The binder covers a patch of serine-rich loops and short helices on its target, a DUF7662 domain-containing protein from Sphingomonadaceae. Two prolines and a valine supply nonpolar surface, while an arginine and two lysines add positive charge.

Target sequence: MERIMYHYQPLRDFLAAKGDRSVTLSFGEIEDLIGRRLPPSASGSVSRQWWSNASSHSQARAWLSLGRKAKLNPTVGMVTFSRPAPLTTLPDTIVVDITELHPITLRLLETIVSETKLNVEAATAALLNSAANDRQPKSE

Starting design, a 92-residue minibinder: SKKITKTVRLTIDLDNYEFVLDAEVELELVEERGLEFYVANAKLTVTKGDKEFTFLVSMAQDPDGNFGAVAPYYVNGVFVDDEVDVEVEVLN

Predicted starting complex, target first:
Amino acid sequence: MERIMYHYQPLRDFLAAKGDRSVTLSFGEIEDLIGRRLPPSASGSVSRQWWSNASSHSQARAWLSLGRKAKLNPTVGMVTFSRPAPLTTLPDTIVVDITELHPITLRLLETIVSETKLNVEAATAALLNSAANDRQPKSE
Amino acid sequence: SKKITKTVRLTIDLDNYEFVLDAEVELELVEERGLEFYVANAKLTVTKGDKEFTFLVSMAQDPDGNFGAVAPYYVNGVFVDDEVDVEVEVLN
Repeated sequence: MERIMYHYQPLRDFLAAKGDRSVTLSFGEIEDLIGRRLPPSASGSVSRQWWSNASSHSQARAWLSLGRKAKLNPTVGMVTFSRPAPLTTLPDTIVVDITELHPITLRLLETIVSETKLNVEAATAALLNSAANDRQPKSE
Repeated sequence: SKKITKTVRLTIDLDNYEFVLDAEVELELVEERGLEFYVANAKLTVTKGDKEFTFLVSMAQDPDGNFGAVAPYYVNGVFVDDEVDVEVEVLN
């Protein structure tokens, strides 16, 4: 008999009902949904591999078929099933009036252009990307 | 303990790159809480342009016999990320 996703179908059905919302479930909640215990692999030394988003995994098809990815938090036994957020609602191009830029910003932009040989548009993007990176939270 | 040598194909999808890498791995049978399953590790280095990618692949068999994997990776010796989609196919 061919193995299929039917063991995890109740998980898929539950996630489908949530639309685009990120969903976090404990192992116990997942077991309640599917009506059976998760295998030892789900909570043991290879739990990260078991919860990986591999398309060959019968469990992974439950969330991958909905365009979701699973992220395991092994410390607390919780799994987050999320859909990718839209990249942006911003327009493809924004226009900045150069007279609105601080002289420090203009001098920095000129330095980037000189050092990188980028055109001014690309140098502006590089400066903005650097600023965004500097504001990312760092984790330990 | 039981060890079996296999050839695996690893498909690793990054934002701007896709890698298809074949590797020989030594699958080791392990037991945890009454479940037996094969595991393997592989360190793979591949160069694209001026970038040297190093993947630390750790794979494990699920109860249905299929392999999942995690592959934290480095570029030019600097750690980049551990959220990497990896597909594993056993070729033999």

All structures and changes in binding here come from computation, not measurement. Each step makes two substitutions in the best design so far and is compared with it.

## Step 1: Glu32 and Glu87

Put simply, asparagine in place of Glu32 with tyrosine in place of Glu87 is predicted to make this binder stick much less tightly. The original glutamates hydrogen-bond to the target's Ser45 and Ser55 respectively, reaching both side chain and backbone. The variant has no reliable pose, so losing those anchors is only a plausible explanation. The starting design stays.

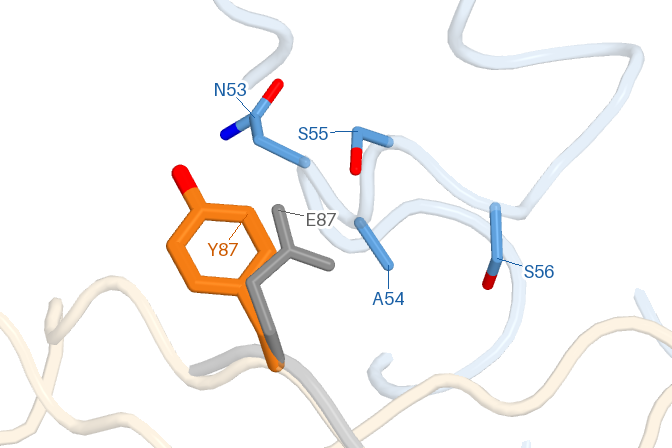
Tyrosine (orange) in place of Glu87 (gray), overlaid on the earlier pose, with target residues Asn53 to Ser56 (blue). Each close-up shows one of several predicted models, with close polar atoms joined by dashes; only those that persist from model to model count as bonds in the text.

## Step 2: Phe67 and Val70

When isoleucine is introduced in place of both Phe67 and Val70, the predicted complex is weaker. Originally, Phe67's backbone hydrogen-bonds to the target's His57, and Val70 rests against its Arg48 and Gln49. The variant's position is uncertain, leaving the cause open, and both substitutions are dropped.

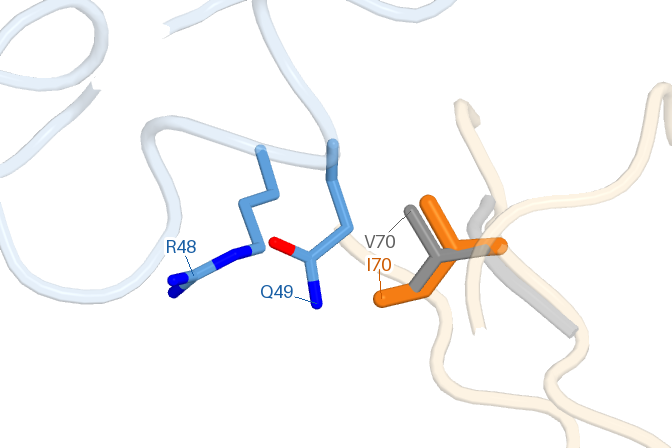
Isoleucine in place of Val70, overlaid on the earlier pose, beside the target's Arg48 and Gln49.

## Step 3: Glu32 and Ala60

Binding is evaluated for aspartate in place of Glu32 and isoleucine in place of Ala60, which together hurt it in the prediction. No dependable pose emerges. Aspartate keeps the charge but may fall short of the target's Ser45, while isoleucine may crowd the target's Val46 and Gln49, where alanine fits. Neither is kept.

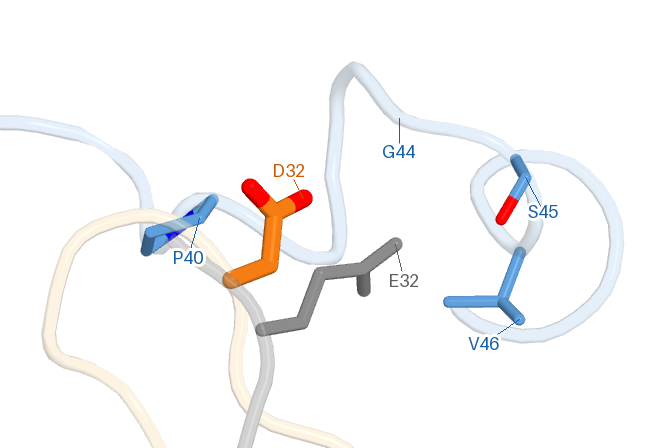
Aspartate in place of Glu32, with the target's Pro40, Gly44, Ser45 and Val46.

## Step 4: Phe37 and Asp85

Methionine in place of Phe37 with tyrosine in place of Asp85 appears detrimental to modelled binding. Methionine still touches the target's Val46. Tyrosine lies against the target's Asn53, Leu64 and Lys69, but cannot reproduce aspartate's salt bridge to that lysine. The binder shifts, gaining contacts elsewhere while losing those with the target's Pro39 and Ser58. The pair is discarded.

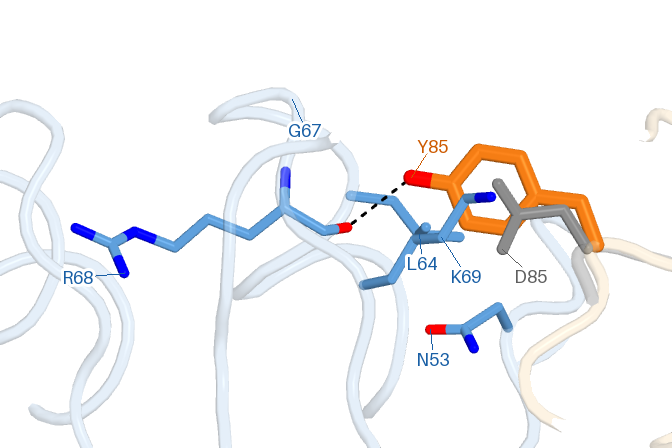
Tyrosine in place of Asp85, with the old binder overlaid on the new pose, near the target's Asn53, Leu64 and Lys69.

## Step 5: Asn66 and Glu83

In silico, tyrosine in place of Asn66 with tryptophan in place of Glu83 should leave affinity about the same. Tyrosine keeps contact with the target's Ser56 but loses the hydrogen bond. Tryptophan only grazes the surface, giving up a salt bridge to the target's Lys71. The binder's Asp82 takes over that bridge, perhaps compensating. The starting design remains.

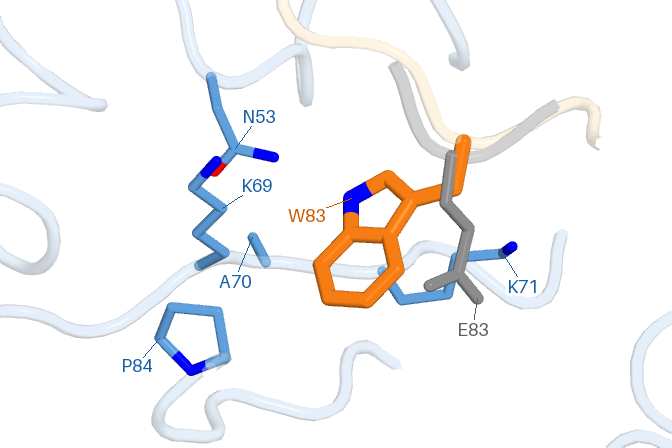
Tryptophan in place of Glu83, with the old binder overlaid on the new pose, near the target's Asn53, Ala70 and Lys71.

## Step 6: Asn16 and Leu35

Tyrosine in place of both Asn16 and Leu35 makes the binder stick more tightly, according to the model. Position 16, previously without a lasting contact, forms a backbone hydrogen bond to the target's Gln136. Tyr35 rests on the target's Pro40 as leucine did, and aromatic rings often pair well with proline. Either could be responsible, and both are carried forward.

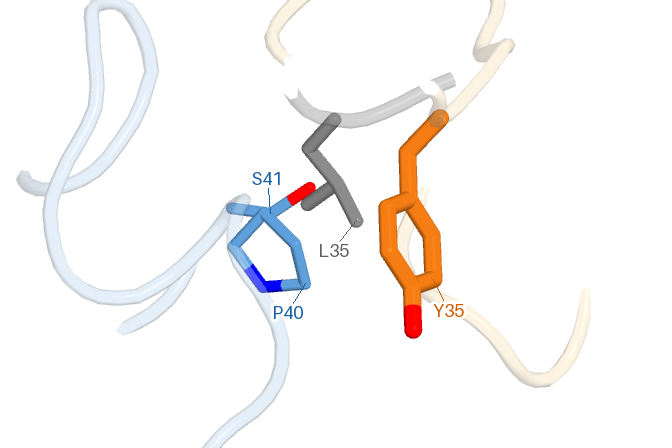
Tyrosine in place of Leu35, beside the target's Pro40 and Ser41.

## Step 7: Lys51 and Phe67

With arginine in place of Lys51 and tyrosine in place of Phe67, the computed complex is weaker. Position 51 has no persistent target contact either way, and position 67 keeps its backbone bond to the target's His57. The contacts do not explain the decline, and neither substitution stays.

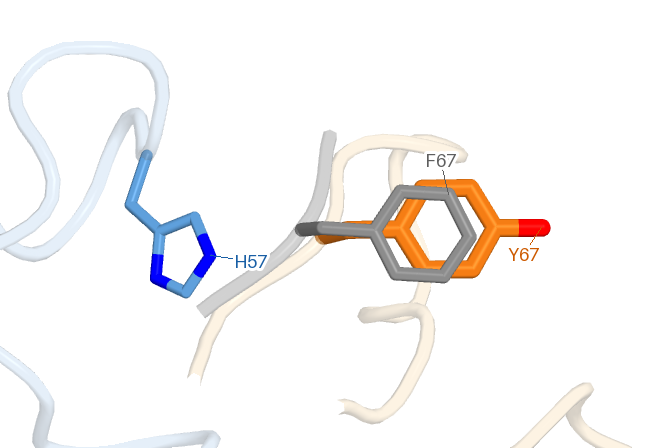
Tyrosine in place of Phe67, beside the target's His57.

## Step 8: Arg33 and Gly68

Leucine in place of Arg33 and glutamine in place of Gly68 together hurt predicted binding badly, and the variant cannot be placed with confidence. Leucine cannot make arginine's hydrogen bonds to the target's Pro40 backbone and Ser43. Gly68's backbone bonds to the target's His57, a close approach that may leave no room for a side chain. Both are dropped.

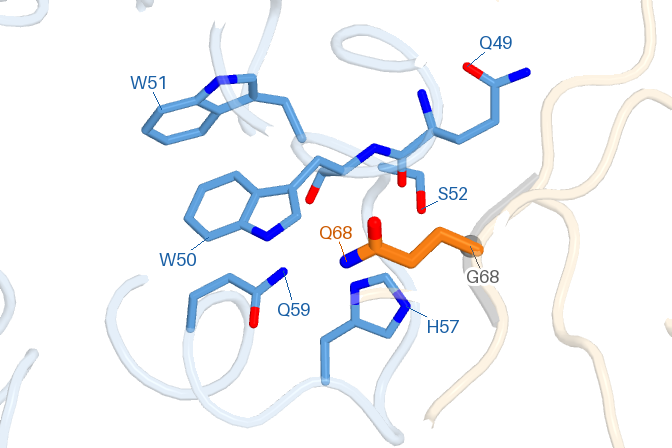
Glutamine in place of Gly68, overlaid on the earlier pose, among the target's Gln49, Trp50, Ser52 and His57.

## Step 9: Phe37 and Glu87

Tryptophan in place of Phe37 with arginine in place of Glu87 appears highly detrimental to computed binding, leaving no trustworthy pose. The larger ring may fit poorly against the target's Val46, and arginine offers hydrogen-bond donors where glutamate accepted bonds from the target's Ser55. The pair is set aside.

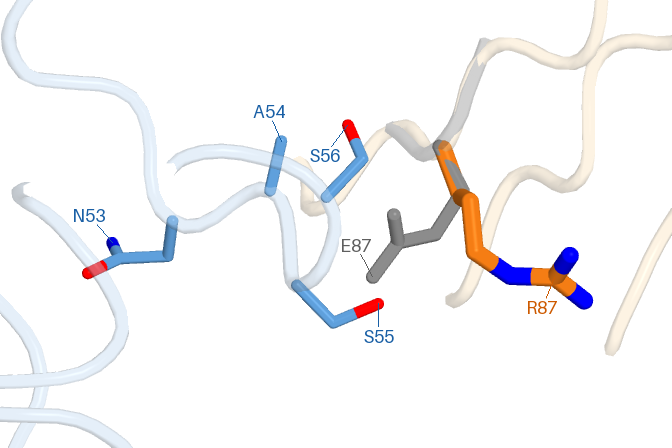
Arginine in place of Glu87, overlaid on the earlier pose, with target residues Asn53 to Ser56.

## Step 10: Glu18 and Glu32

In silico, alanine in place of Glu18 with proline in place of Glu32 should lower affinity. Ala18 gains a backbone hydrogen bond to the target's Asn133. However, proline loses glutamate's hold on the target's Gly44 and Ser45, and the neighboring Arg33 lets go too. Those losses probably outweigh the gain, and neither substitution is kept.

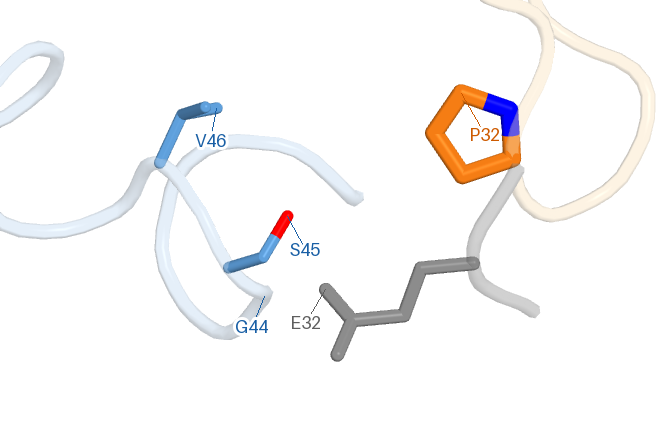
Proline in place of Glu32, with the target's Gly44, Ser45 and Val46.

## Step 11: Ala60 and Asp62

Valine in place of Ala60 with leucine in place of Asp62 is expected to loosen the binder's grip. Valine keeps alanine's partners, and leucine touches the target's Trp50 as well as the His57 that aspartate met. Glu87 gains a bond to the target's Ser56, but Gly68 loses its backbone bond to His57, possibly because the added bulk pushes the chains apart. The pair is dropped.

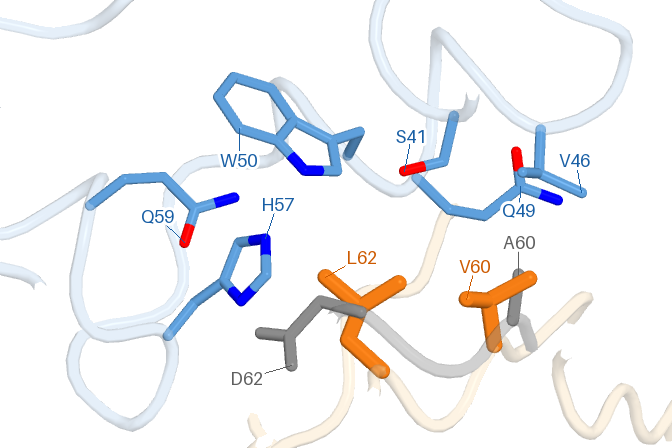
Leucine in place of Asp62 and valine in place of Ala60, with the target's Val46, Gln49, Trp50 and His57.

## Step 12: Arg33 and Ser58

When the binder takes aspartate in place of Arg33 and glutamate in place of Ser58, the predicted complex is about as tight as before. Aspartate loses arginine's contacts, and Phe67 loses its bond to the target's His57. Position 58 trades a hydrogen bond with the target's Gln49 for a salt bridge with its Arg48, which may offset the losses. The step 6 design stays.

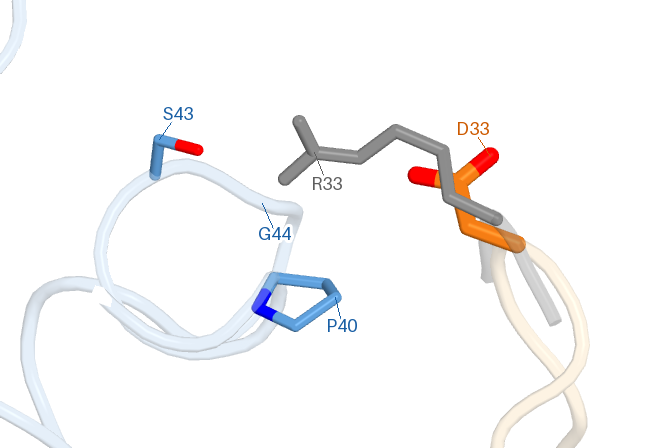
Aspartate in place of Arg33, with the target's Pro40, Ser43 and Gly44.

## Step 13: Glu18 and Ser58

Alanine in place of Glu18 and asparagine in place of the binder's Ser58 together neither help nor hurt predicted binding appreciably. Ala18 finds no stable partner this time, while Asn58 bonds to the target's Arg48 instead of Gln49. New bonds to the target's Arg48 and Asn53 seem to balance lost ones to its Ser56 and Ser58. Neither substitution is adopted.

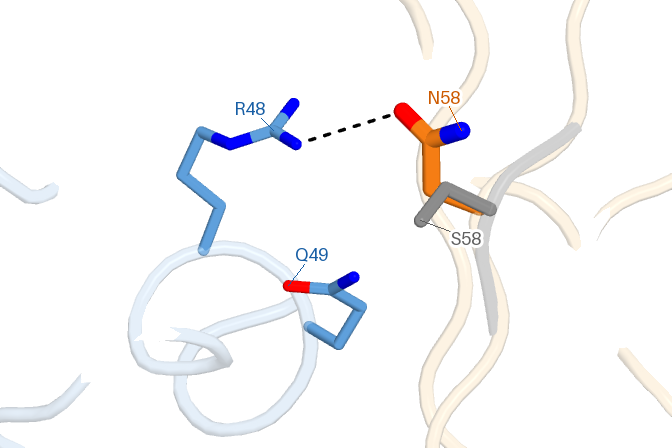
Asparagine in place of Ser58, with the old binder overlaid on the new pose, beside the target's Arg48 and Gln49.

## Step 14: Ser58 and Ala69

Leucine in place of the binder's Ser58 with valine in place of Ala69 appears very damaging to modelled binding, and the pose is unresolved. Unlike serine, glutamate or asparagine, leucine has no polar group for the target's Arg48 or Gln49. Valine may also be too bulky where alanine just brushes the target's Gln49 and Ser52. Both are discarded.

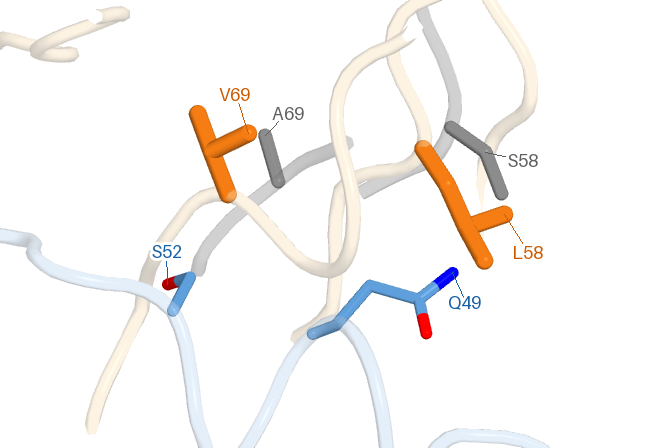
Leucine in place of Ser58 and valine in place of Ala69, overlaid on the earlier pose, with the target's Gln49 and Ser52.

## Step 15: Glu32 and Phe67

In silico, methionine in place of Glu32 with tryptophan in place of Phe67 should reduce affinity. Trp67 keeps the backbone bond to the target's His57 and adds one to its Ser56. Methionine leans on the target's Pro40 and Gly44 but loses the hydrogen bonds to Ser45, a plausible cost. Neither is retained.

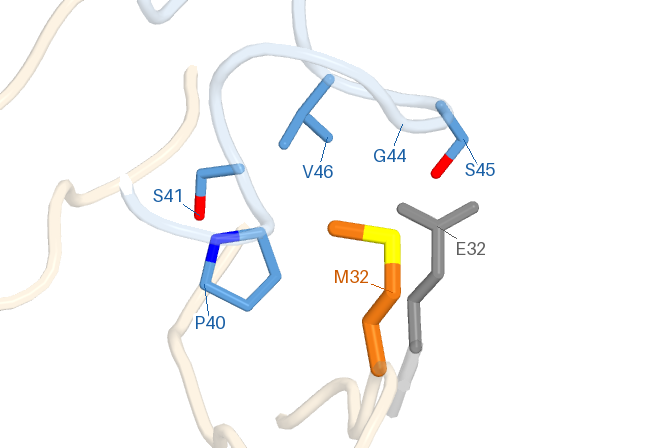
Methionine in place of Glu32, with the target's Pro40, Gly44 and Ser45.

## Step 16: Glu18 and Pro63

Put simply, serine in place of Glu18 with glutamate in place of Pro63 is predicted to make the binder stick far more tightly. Ser18 gains a backbone bond to the target's Asn133. Glu63 preserves proline's contact with the target's Pro39 and adds hydrogen bonds to its Ser41, both backbone and side chain, and Trp50. Tyr35 leaves the target's Pro40, and Asn66 takes over Phe67's backbone bond to His57. Glu63's new bonds are an appealing explanation, though neither substitution is tested alone. Both are kept.

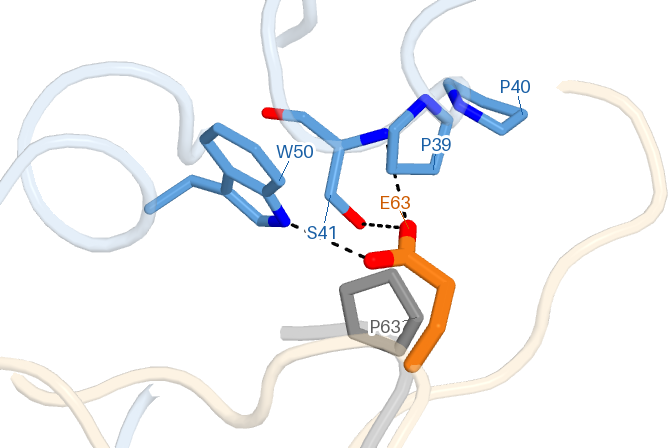
Glutamate in place of Pro63, with the target's Pro39, Pro40, Ser41 and Trp50.

## What this target wants

The best design overall comes from step 16 and carries Tyr16, Ser18, Tyr35 and Glu63. Its modelled interface is confident, and it is predicted to bind far better than the start.

Final design: SKKITKTVRLTIDLDYYSFVLDAEVELELVEERGYEFYVANAKLTVTKGDKEFTFLVSMAQDEDGNFGAVAPYYVNGVFVDDEVDVEVEVLN

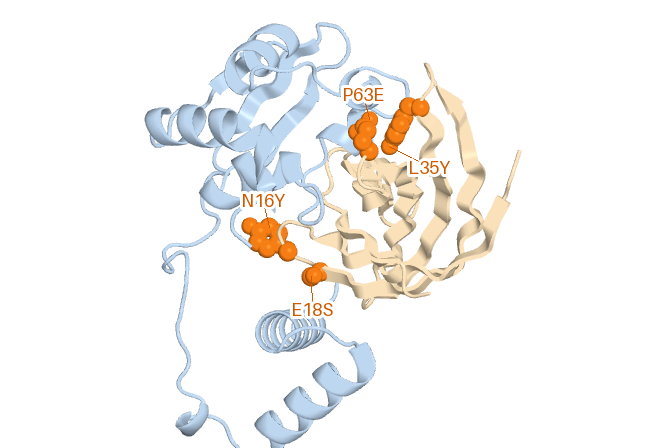
The final complex, with the target pale blue, the binder pale orange and side chains that differ from the start as orange spheres.

The predictions favor glutamates at binder positions 32, 63 and 87, where they accept hydrogen bonds from the target's Ser45, Ser41 and Ser55. Acidic residues at 83 and 85 suit the target's Lys71 and Lys69, and position 58 seems to need a polar side chain. At the edge, the binder's Tyr17 and Ser18 meet the target's Gln136 and Asn133.

In the center, the predictions favor keeping Phe37, Ala60 and Val70 against the target's Val46, Arg48 and Gln49, and Gly68 and Ala69 where the backbones approach. Avoid adding bulk there or replacing Glu32, Phe67 or Glu87. Every variant that does so fares worse, although paired substitutions leave each position's share uncertain.